# Fitting a nanobody to a helical patch of mixed chemistry

How can a binder cover exposed hydrocarbon while also satisfying the charges beside it? This site on a plasmid stabilization system protein from Neorhizobium poses that problem: its helices display prolines, leucines and an isoleucine among serines, arginines and an aspartate.

Target sequence: MKVVITDEALSDISSITKFIRKDNPPRAISFALELREACRQLGNAPGAFAALSDYPESGIRRRPYGNYVILYRIGGATVEILHIFHGAQDYESALFPKE

Starting nanobody: QVQLVESGGGLVQPGGSLRLSCAASGFTSEVFSKAVMGWFRQAPGQGLEAVAAINVGDGRTYYADSVKGRFTISRDNSKNTLYLQMNSLRAEDTAVYYCAALAEDPERSRYVNLYWGQGTLVTVSS

Computed backbone of the complex, before any changes:
């Protein structure tokens, strides 16, 4: 299945790598590679990870990756990478604000 | 079109030296100067190992413990070129060496892209 990284997810990767490169430039490079590979692998097994528990109707699934979470959706013939957030964030409230 | 092309690999005896080059075409001088670049290697049956990295702008360098004192990473900003000087080579240094860069996307200047070369083979053997 084709994998598409959205502009929002590209921005997330850029922010993550900028944060890491301050103290660990080689890890910034290697982690960028790991994230892209983890996103690409979702094309092979798009149903392998659970949907968001509080918003199952959204169609958004989450793949944990280290201290981060890859948020994605299966849309027709493609897997869309929506965001990559730090696992400590309250990303469900950020995605689905109440009130 | 951004492209990283490695050269300088080959067969060398233990204790010998090689100098790898990585030509970064398609970068402006400004984009190159803001990049972080590095050398990575992969031996047969092994995972990818970070060898050395450089913050191109300020020249700050980082090395794996396995290569400290033997390898030197450098760049020539006037040529958009990254180098790896490898001295006192050993059999365990045998690998494909890749040049990599995190640099601004030329079409989306607010986004950073990962660029990766095709690799150059280094074989250390008698």
């Amino acid at each position: 299945m084709k994998v598409v990284i959205t502009d929002e997810a590209l921005s997330d990767i850029s922010s993550i790598t900028k944060f890491i490169r301050k103290d660990n430039p080689p890890r910034a490079i290697s982690f960028a590679l790991e994230l892209r590979e983890a996103c690409r692998q979702l094309g092979n097994a798009p149903g392998a990870f659970a949907a968001l528990s509080d918003y199952p109707e959204s169609g958004i699934r989450r793949r944990p990756y280290g201290n981060y979470v890859i948020l994605y959706r299966i849309g027709g013939a493609t897997v869309e990478i929506l965001h990559i957030f730090h696992g400590a964030q309250d990303y469900e409230s950020a995605l689905f604000p109440k009130e | 079109q951004v492209q990283l092309v490695e050269s300088g690999g080959g067969l060398v005896q233990p204790g010998g030296s090689l100098r790898l080059s990585c030509a970064a075409s398609g970068f402006t001088s400004e984009v190159f100067s803001k990049a972080v670049m590095g050398w990575f290697r992969q031996a047969p049956g092994q995972g990818l190992e970070a060898v050395a990295a450089i913050n191109v702008g300020d020249g700050r360098t980082y090395y794996a413990d396995s290569v400290k004192g033997r390898f030197t990473i450098s760049r020539d900003n006037s040529k958009n070129t990254l180098y790896l000087q490898m001295n006192s080579l050993r059999a365990e240094d045998t690998a494909v060496y890749y040049c990599a860069a995190l640099a601004e996307d030329p079409e989306r200047s607010r986004y950073v892209n990962l660029y990766w070369g095709q690799g150059t083979l280094v074989t250390v053997s008698s």

All structures and binding outcomes here are computed predictions, with no measurements behind them. Numbering runs sequentially along each chain, rather than by an antibody scheme. Each mutant makes replacements in the running best, initially the starting nanobody, and is compared with it.

## 1. Ala53Trp and Val112Thr

Ala53 in CDR2 rests on target Pro26, while Val112 in CDR3 contacts target Ser14 and makes a backbone hydrogen bond to it. Predicted affinity falls sharply. No reliable pose emerges, and neither replacement can be blamed alone.

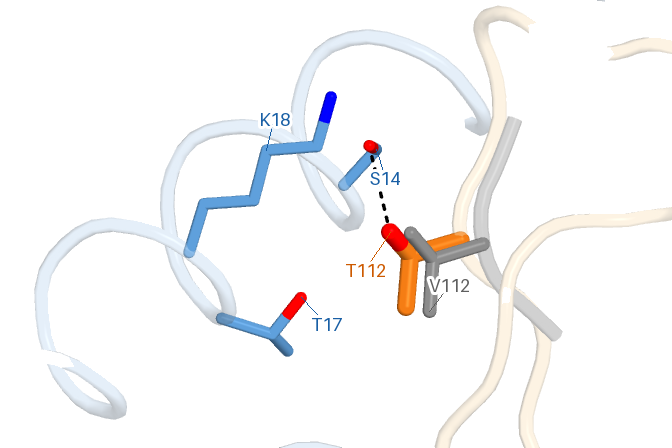
Val112Thr near target Ser14, Thr17 and Lys18, with the old side chain gray, the new one orange and target residues blue. The close-ups each come from a single predicted structure, whose polar contacts are dashed; the description keeps to bonds found in a majority of the models.

## 2. Ala53Asp

The methyl group against target Pro26 gains a carboxylate. This mutant comes out far behind in the prediction. Its placement is uncertain, but burying a charge against proline is probably costly.

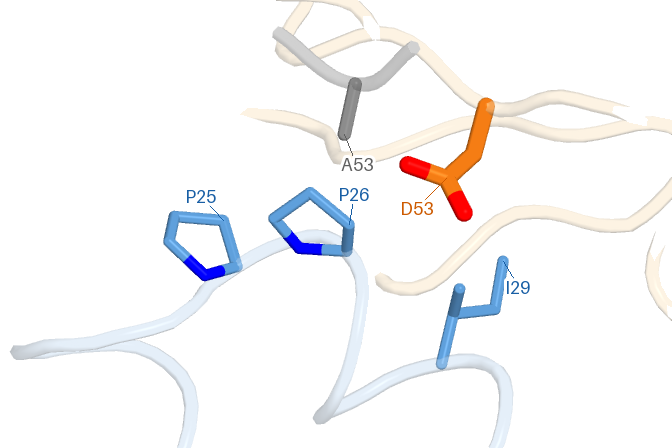
Ala53Asp beside target Pro25, Pro26 and Ile29.

## 3. Ala53Met

A long, nonpolar side chain takes alanine's place at target Pro26. Predicted affinity falls. The model finds no dependable pose; methionine's shape may not suit the space.

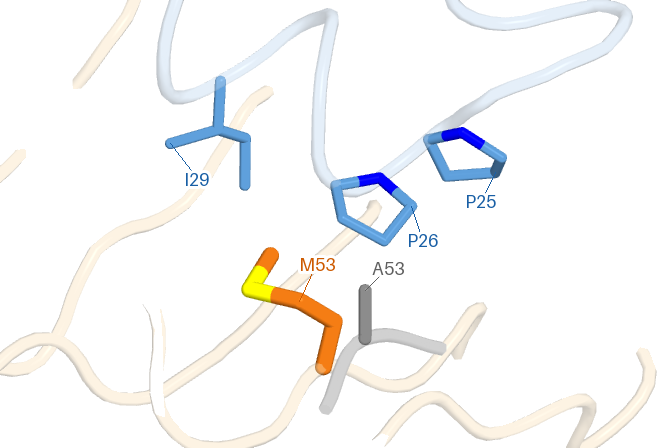
Ala53Met beside target Pro25, Pro26 and Ile29.

## 4. Tyr111Ile

Tyr111 in CDR3 lies against target Asp7, Leu10 and Ser11, hydrogen bonding to the Asp7 backbone. The mutant comes out ahead in the prediction and becomes the running best. Isoleucine keeps only the Leu10 and Ser11 contacts, suggesting that a compact aliphatic fit outweighs the hydrogen bond.

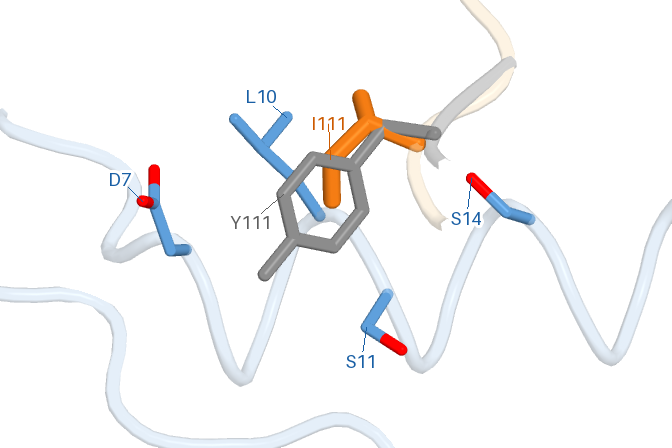
Tyr111Ile with target Asp7, Leu10, Ser11 and Ser14.

## 5. Arg110Asp

Arg110 in CDR3 only grazes target Ser11 and Ser14. Reversing its charge leaves predicted affinity about level, so arginine stays. Aspartate skims target Ser14 and Lys18, probably too peripheral to matter much.

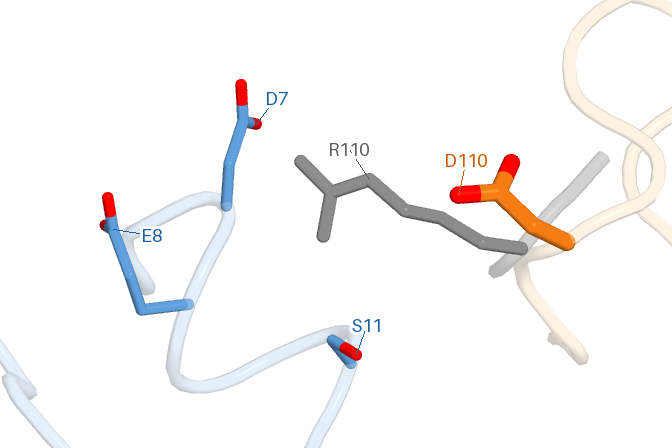
Arg110Asp near target Asp7, Glu8 and Ser11.

## 6. Gly38Glu and Leu102Tyr

Gly38 in CDR1 scarcely reaches target Ile29, whereas Leu102 in CDR3 nestles against target Thr17, Ala28 and Ile29. The pair is expected to reduce affinity greatly. No convincing pose results; added charge, added bulk or both may disrupt the packing around Ile29.

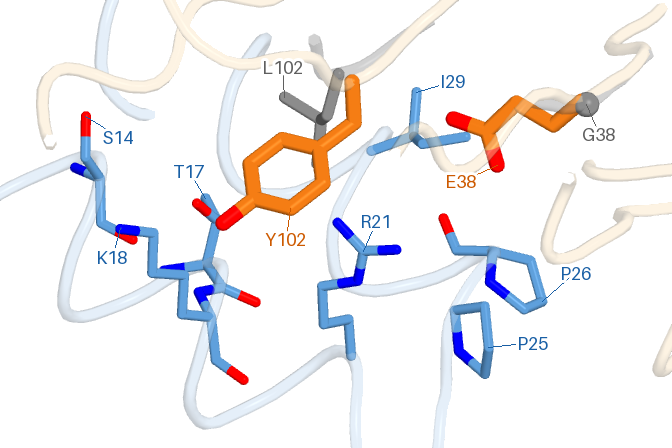
Leu102Tyr and Gly38Glu laid onto the earlier design's pose, with target residues including Thr17, Arg21 and Ile29.

## 7. Met37Trp

Met37 in CDR1 makes only glancing contact with target Ile29. With tryptophan, predicted affinity falls. The contact stays marginal, while binder Ala53 loses target Pro25 and binder Val112 gains target Lys18. The large indole may shift neighboring residues.

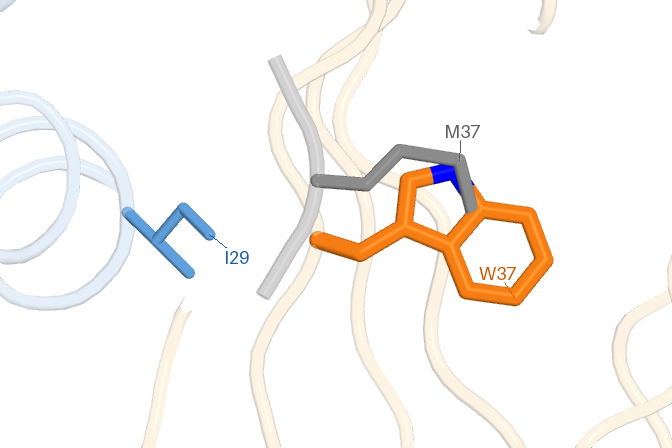
Met37Trp near target Ile29.

## 8. Ala53Ile and Val112Phe

In the running best, Ala53 touches target Pro25 and Pro26, and Val112 sits on target Ser14. The prediction is essentially a tie, and neither replacement is kept. Ile53 adds target Ile29, and Phe112 shifts its packing to target Lys18 while keeping the backbone bond. Binder Ile111 loses target Leu10, so gains and losses may cancel.

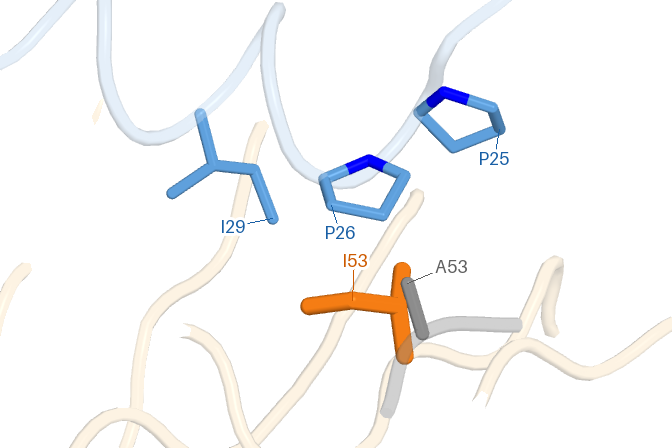
Ala53Ile beside target Pro25, Pro26 and Ile29.

## 9. Ala35Gly and Tyr62Asp

Ala35 in CDR1 brushes target Arg21, and Tyr62 in CDR2 covers target Pro25 and Pro26. Predicted affinity drops steeply, and no trustworthy pose remains. Aromatic rings pack well against proline, so losing one is a plausible cause, although glycine's flexibility could contribute.

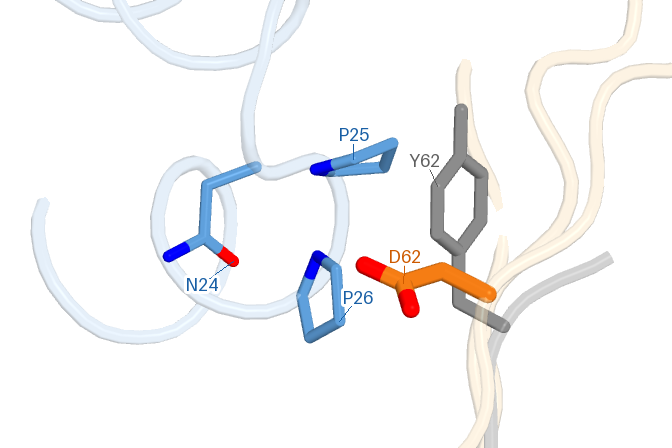
Tyr62Asp with target Asn24, Pro25 and Pro26.

## 10. Val36Tyr and Val112His

Val36 in CDR1 fits among target Arg21, Pro25 and Ile29; Val112 contacts target Ser14. This mutant finishes far behind in the prediction. Tyr36 loses Ile29, and Arg21 hydrogen bonds to binder His112 instead of binder Lys34 and Asn55. Either replacement could drive this apparently poor trade.

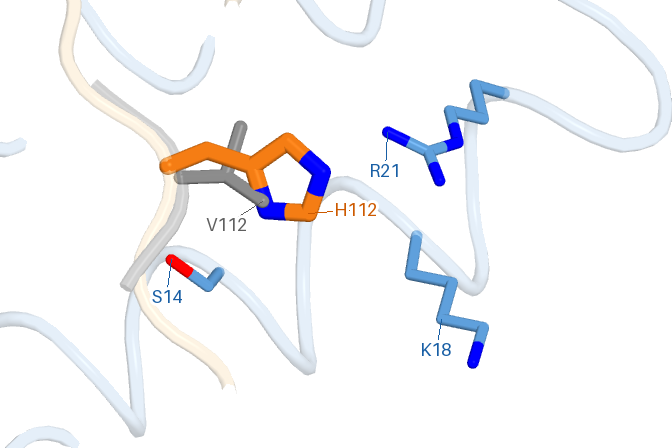
Val112His with target Ser14, Lys18 and Arg21.

## 11. Ala100Val

Ala100, at the base of CDR3, hardly meets target Ile29. Valine is expected to reduce affinity severely. It gains no real contact, and the bond from binder Asn55 to target Arg21 disappears. Branching here may disturb the nanobody's own packing.

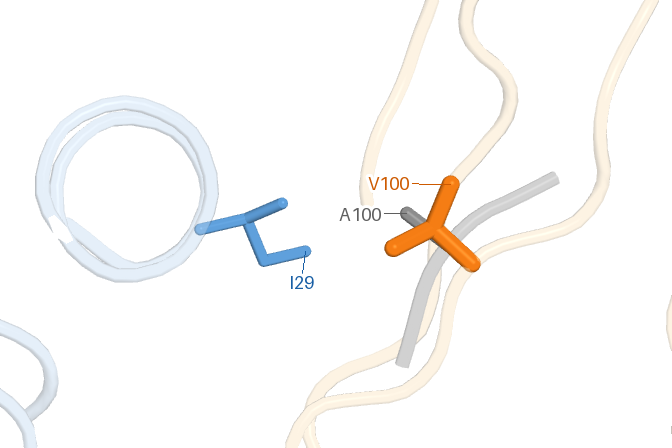
Ala100Val near target Ile29.

## 12. Tyr62Phe

The ring covering target Pro25 and Pro26 loses its hydroxyl. Predicted affinity holds steady, and tyrosine is retained. Phenylalanine covers both prolines too, suggesting that the ring does the work.

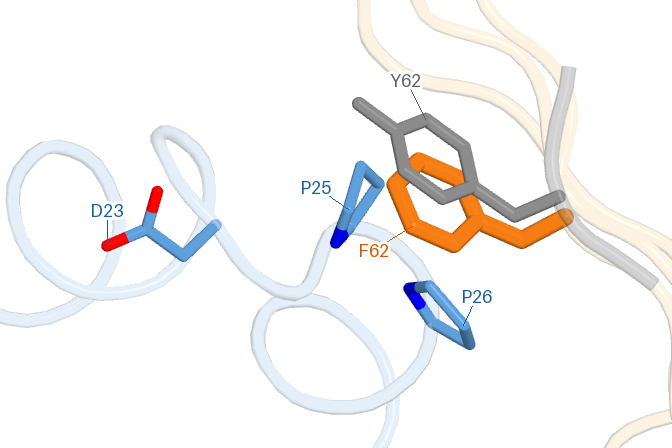
Tyr62Phe with target Asp23, Pro25 and Pro26.

## 13. Ala53Tyr

The alanine against target Pro25 and Pro26 becomes aromatic. A large fall in predicted affinity follows. Tyr53 touches only Pro26, and binder Lys34 and Asn55 lose their bonds to target Arg21, as though the ring props the surfaces apart.

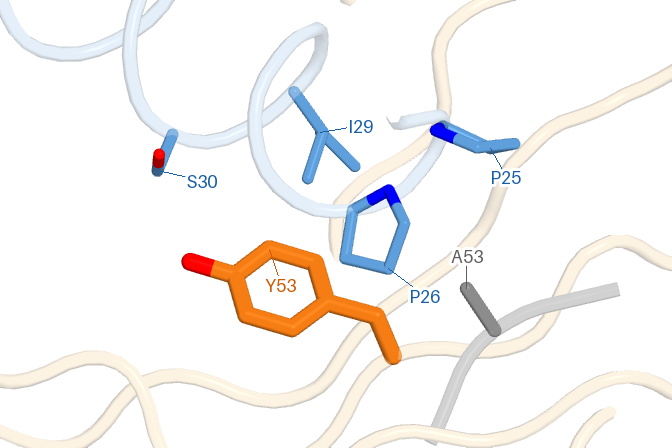
Ala53Tyr beside target Pro25, Pro26, Ile29 and Ser30.

## 14. Met37Leu

Met37 lies at the fringe of target Ile29. Leucine makes little difference to predicted affinity and is not adopted. It stays equally peripheral, and new hydrogen bonds from binder Asn55 and Arg60 to the target backbone bring no evident benefit.

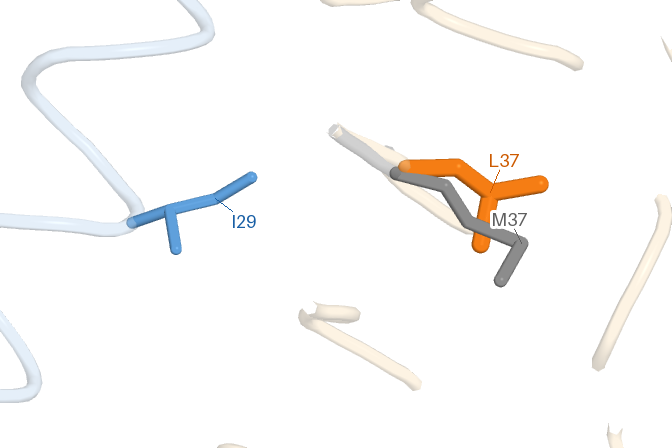
Met37Leu near target Ile29.

## 15. Leu102Val and Arg108Ser

Leu102 contacts target Thr17, Ala28 and Ile29, while Arg108, also in CDR3, forms a salt bridge with target Asp7. The prediction puts this mutant far behind, with no settled pose. Shorter nonpolar reach, the missing charge or both could be responsible.

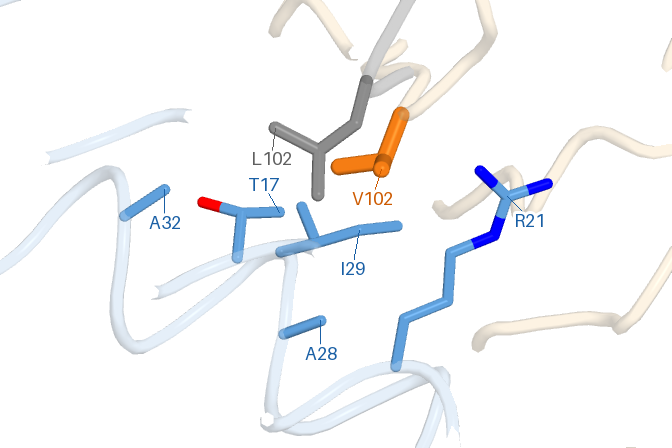
Leu102Val with target Thr17, Arg21, Ala28, Ile29 and Ala32.

## 16. Met37Ile

A beta-branched residue replaces the methionine that grazes target Ile29. Predicted affinity is about unchanged, so the running best stands. The contacts are also unchanged, consistent with tolerance for similarly sized nonpolar residues.

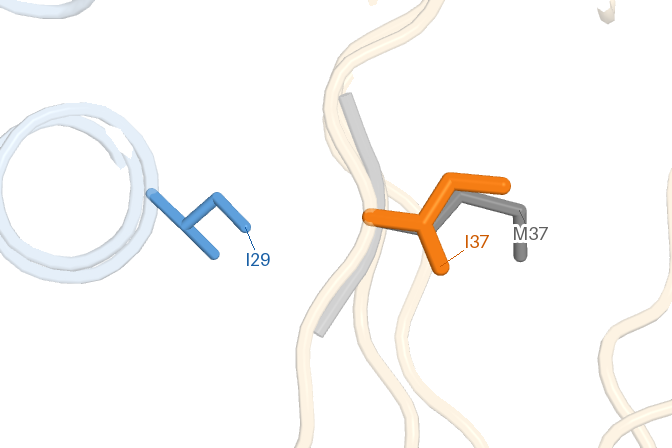
Met37Ile near target Ile29.

## 17. Val36Leu

Val36, among target Arg21, Pro25 and Ile29, grows by one carbon. Predicted affinity rises, and Leu36 joins the running best. Leucine keeps the same partners and may fill the space better. The contacts alone do not explain the gain, since binder Phe40, Ala53 and Leu102 all lose some packing.

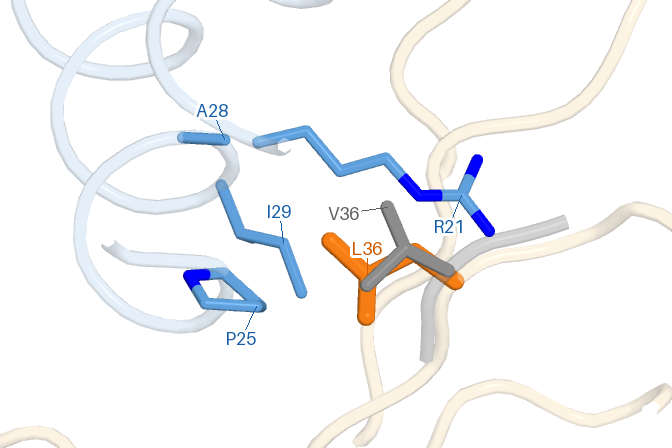
Val36Leu with target Arg21, Pro25, Ala28 and Ile29.

## 18. Met37Phe and Asn55Glu

Met37 brushes target Ile29, and Asn55 in CDR2 hydrogen bonds to target Arg21. Together the replacements are expected to enhance affinity, and both are carried forward. Glu55 forms a salt bridge with Arg21, while Phe37 stays marginal and binder Ala35 loses a backbone bond to that arginine. Charge pairing is a plausible reason, but neither replacement is tested alone.

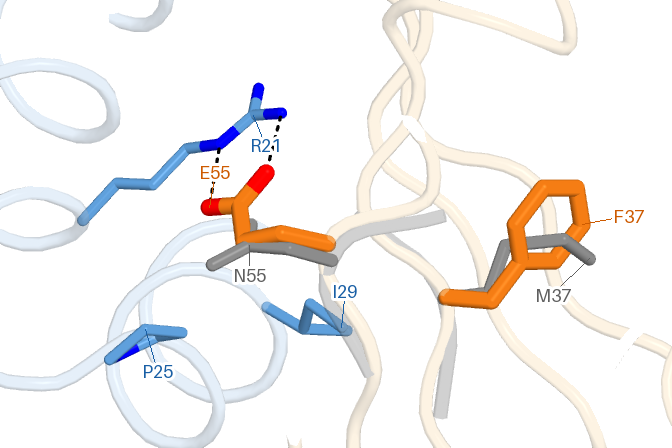
Asn55Glu and Met37Phe with target Arg21, Pro25 and Ile29.

## 19. Ala35Ser

Ala35, in faint contact with target Arg21, gains a hydroxyl. The prediction hardly moves, and alanine stays. Serine's contact is just as faint, so the hydroxyl apparently finds no useful partner.

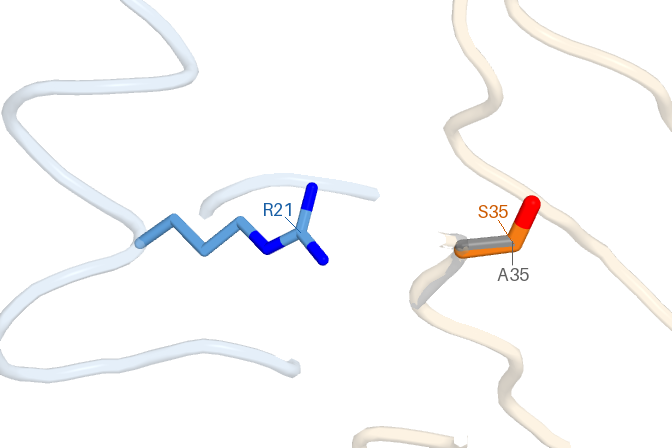
Ala35Ser near target Arg21.

## What the target wants

The overall best is mutant 18, which carries Val36Leu, Met37Phe, Asn55Glu and Tyr111Ile. It comes out far ahead of the start in the prediction, with a confidently modelled interface.

Final sequence: QVQLVESGGGLVQPGGSLRLSCAASGFTSEVFSKALFGWFRQAPGQGLEAVAAIEVGDGRTYYADSVKGRFTISRDNSKNTLYLQMNSLRAEDTAVYYCAALAEDPERSRIVNLYWGQGTLVTVSS

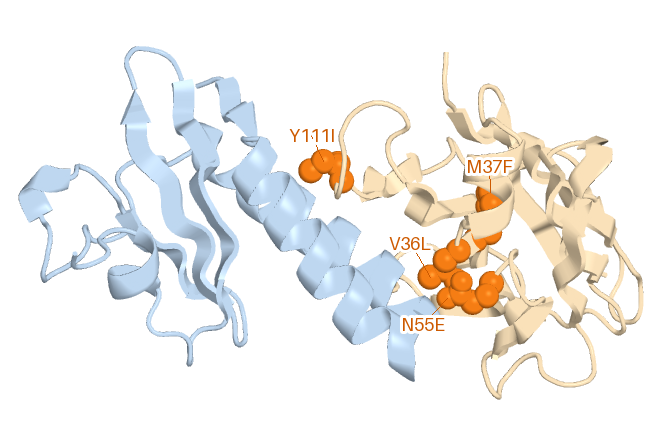
The final complex, with the target pale blue, the binder pale orange and side chains that differ from the start as orange spheres.

The predictions favor a nonpolar center: binder Leu36, Phe40 and Leu102 around target Ile29, with binder Leu114 and Trp116 on target Leu33. The target's Pro25 and Pro26 suit an aromatic ring at binder position 62 and alanine at 53, where isoleucine is tolerated in a double mutant. Against target Leu10 and Ser11, binder position 111 does better with isoleucine than tyrosine.

Around that center, the favored design pairs binder Glu55 with target Arg21 and binder Arg108 with target Asp7. Binder Lys34, Val112 and Leu114 add backbone hydrogen bonds to target Arg21, Ser14 and Arg36, respectively.

The predictions argue against aspartate, methionine or tyrosine at binder position 53, tryptophan at 37 and valine at 100. Less certainly, because the evidence comes from paired replacements, they also discourage tryptophan at 53, tyrosine at 36, acidic residues at 38 or 62, and giving up Leu102 or Arg108.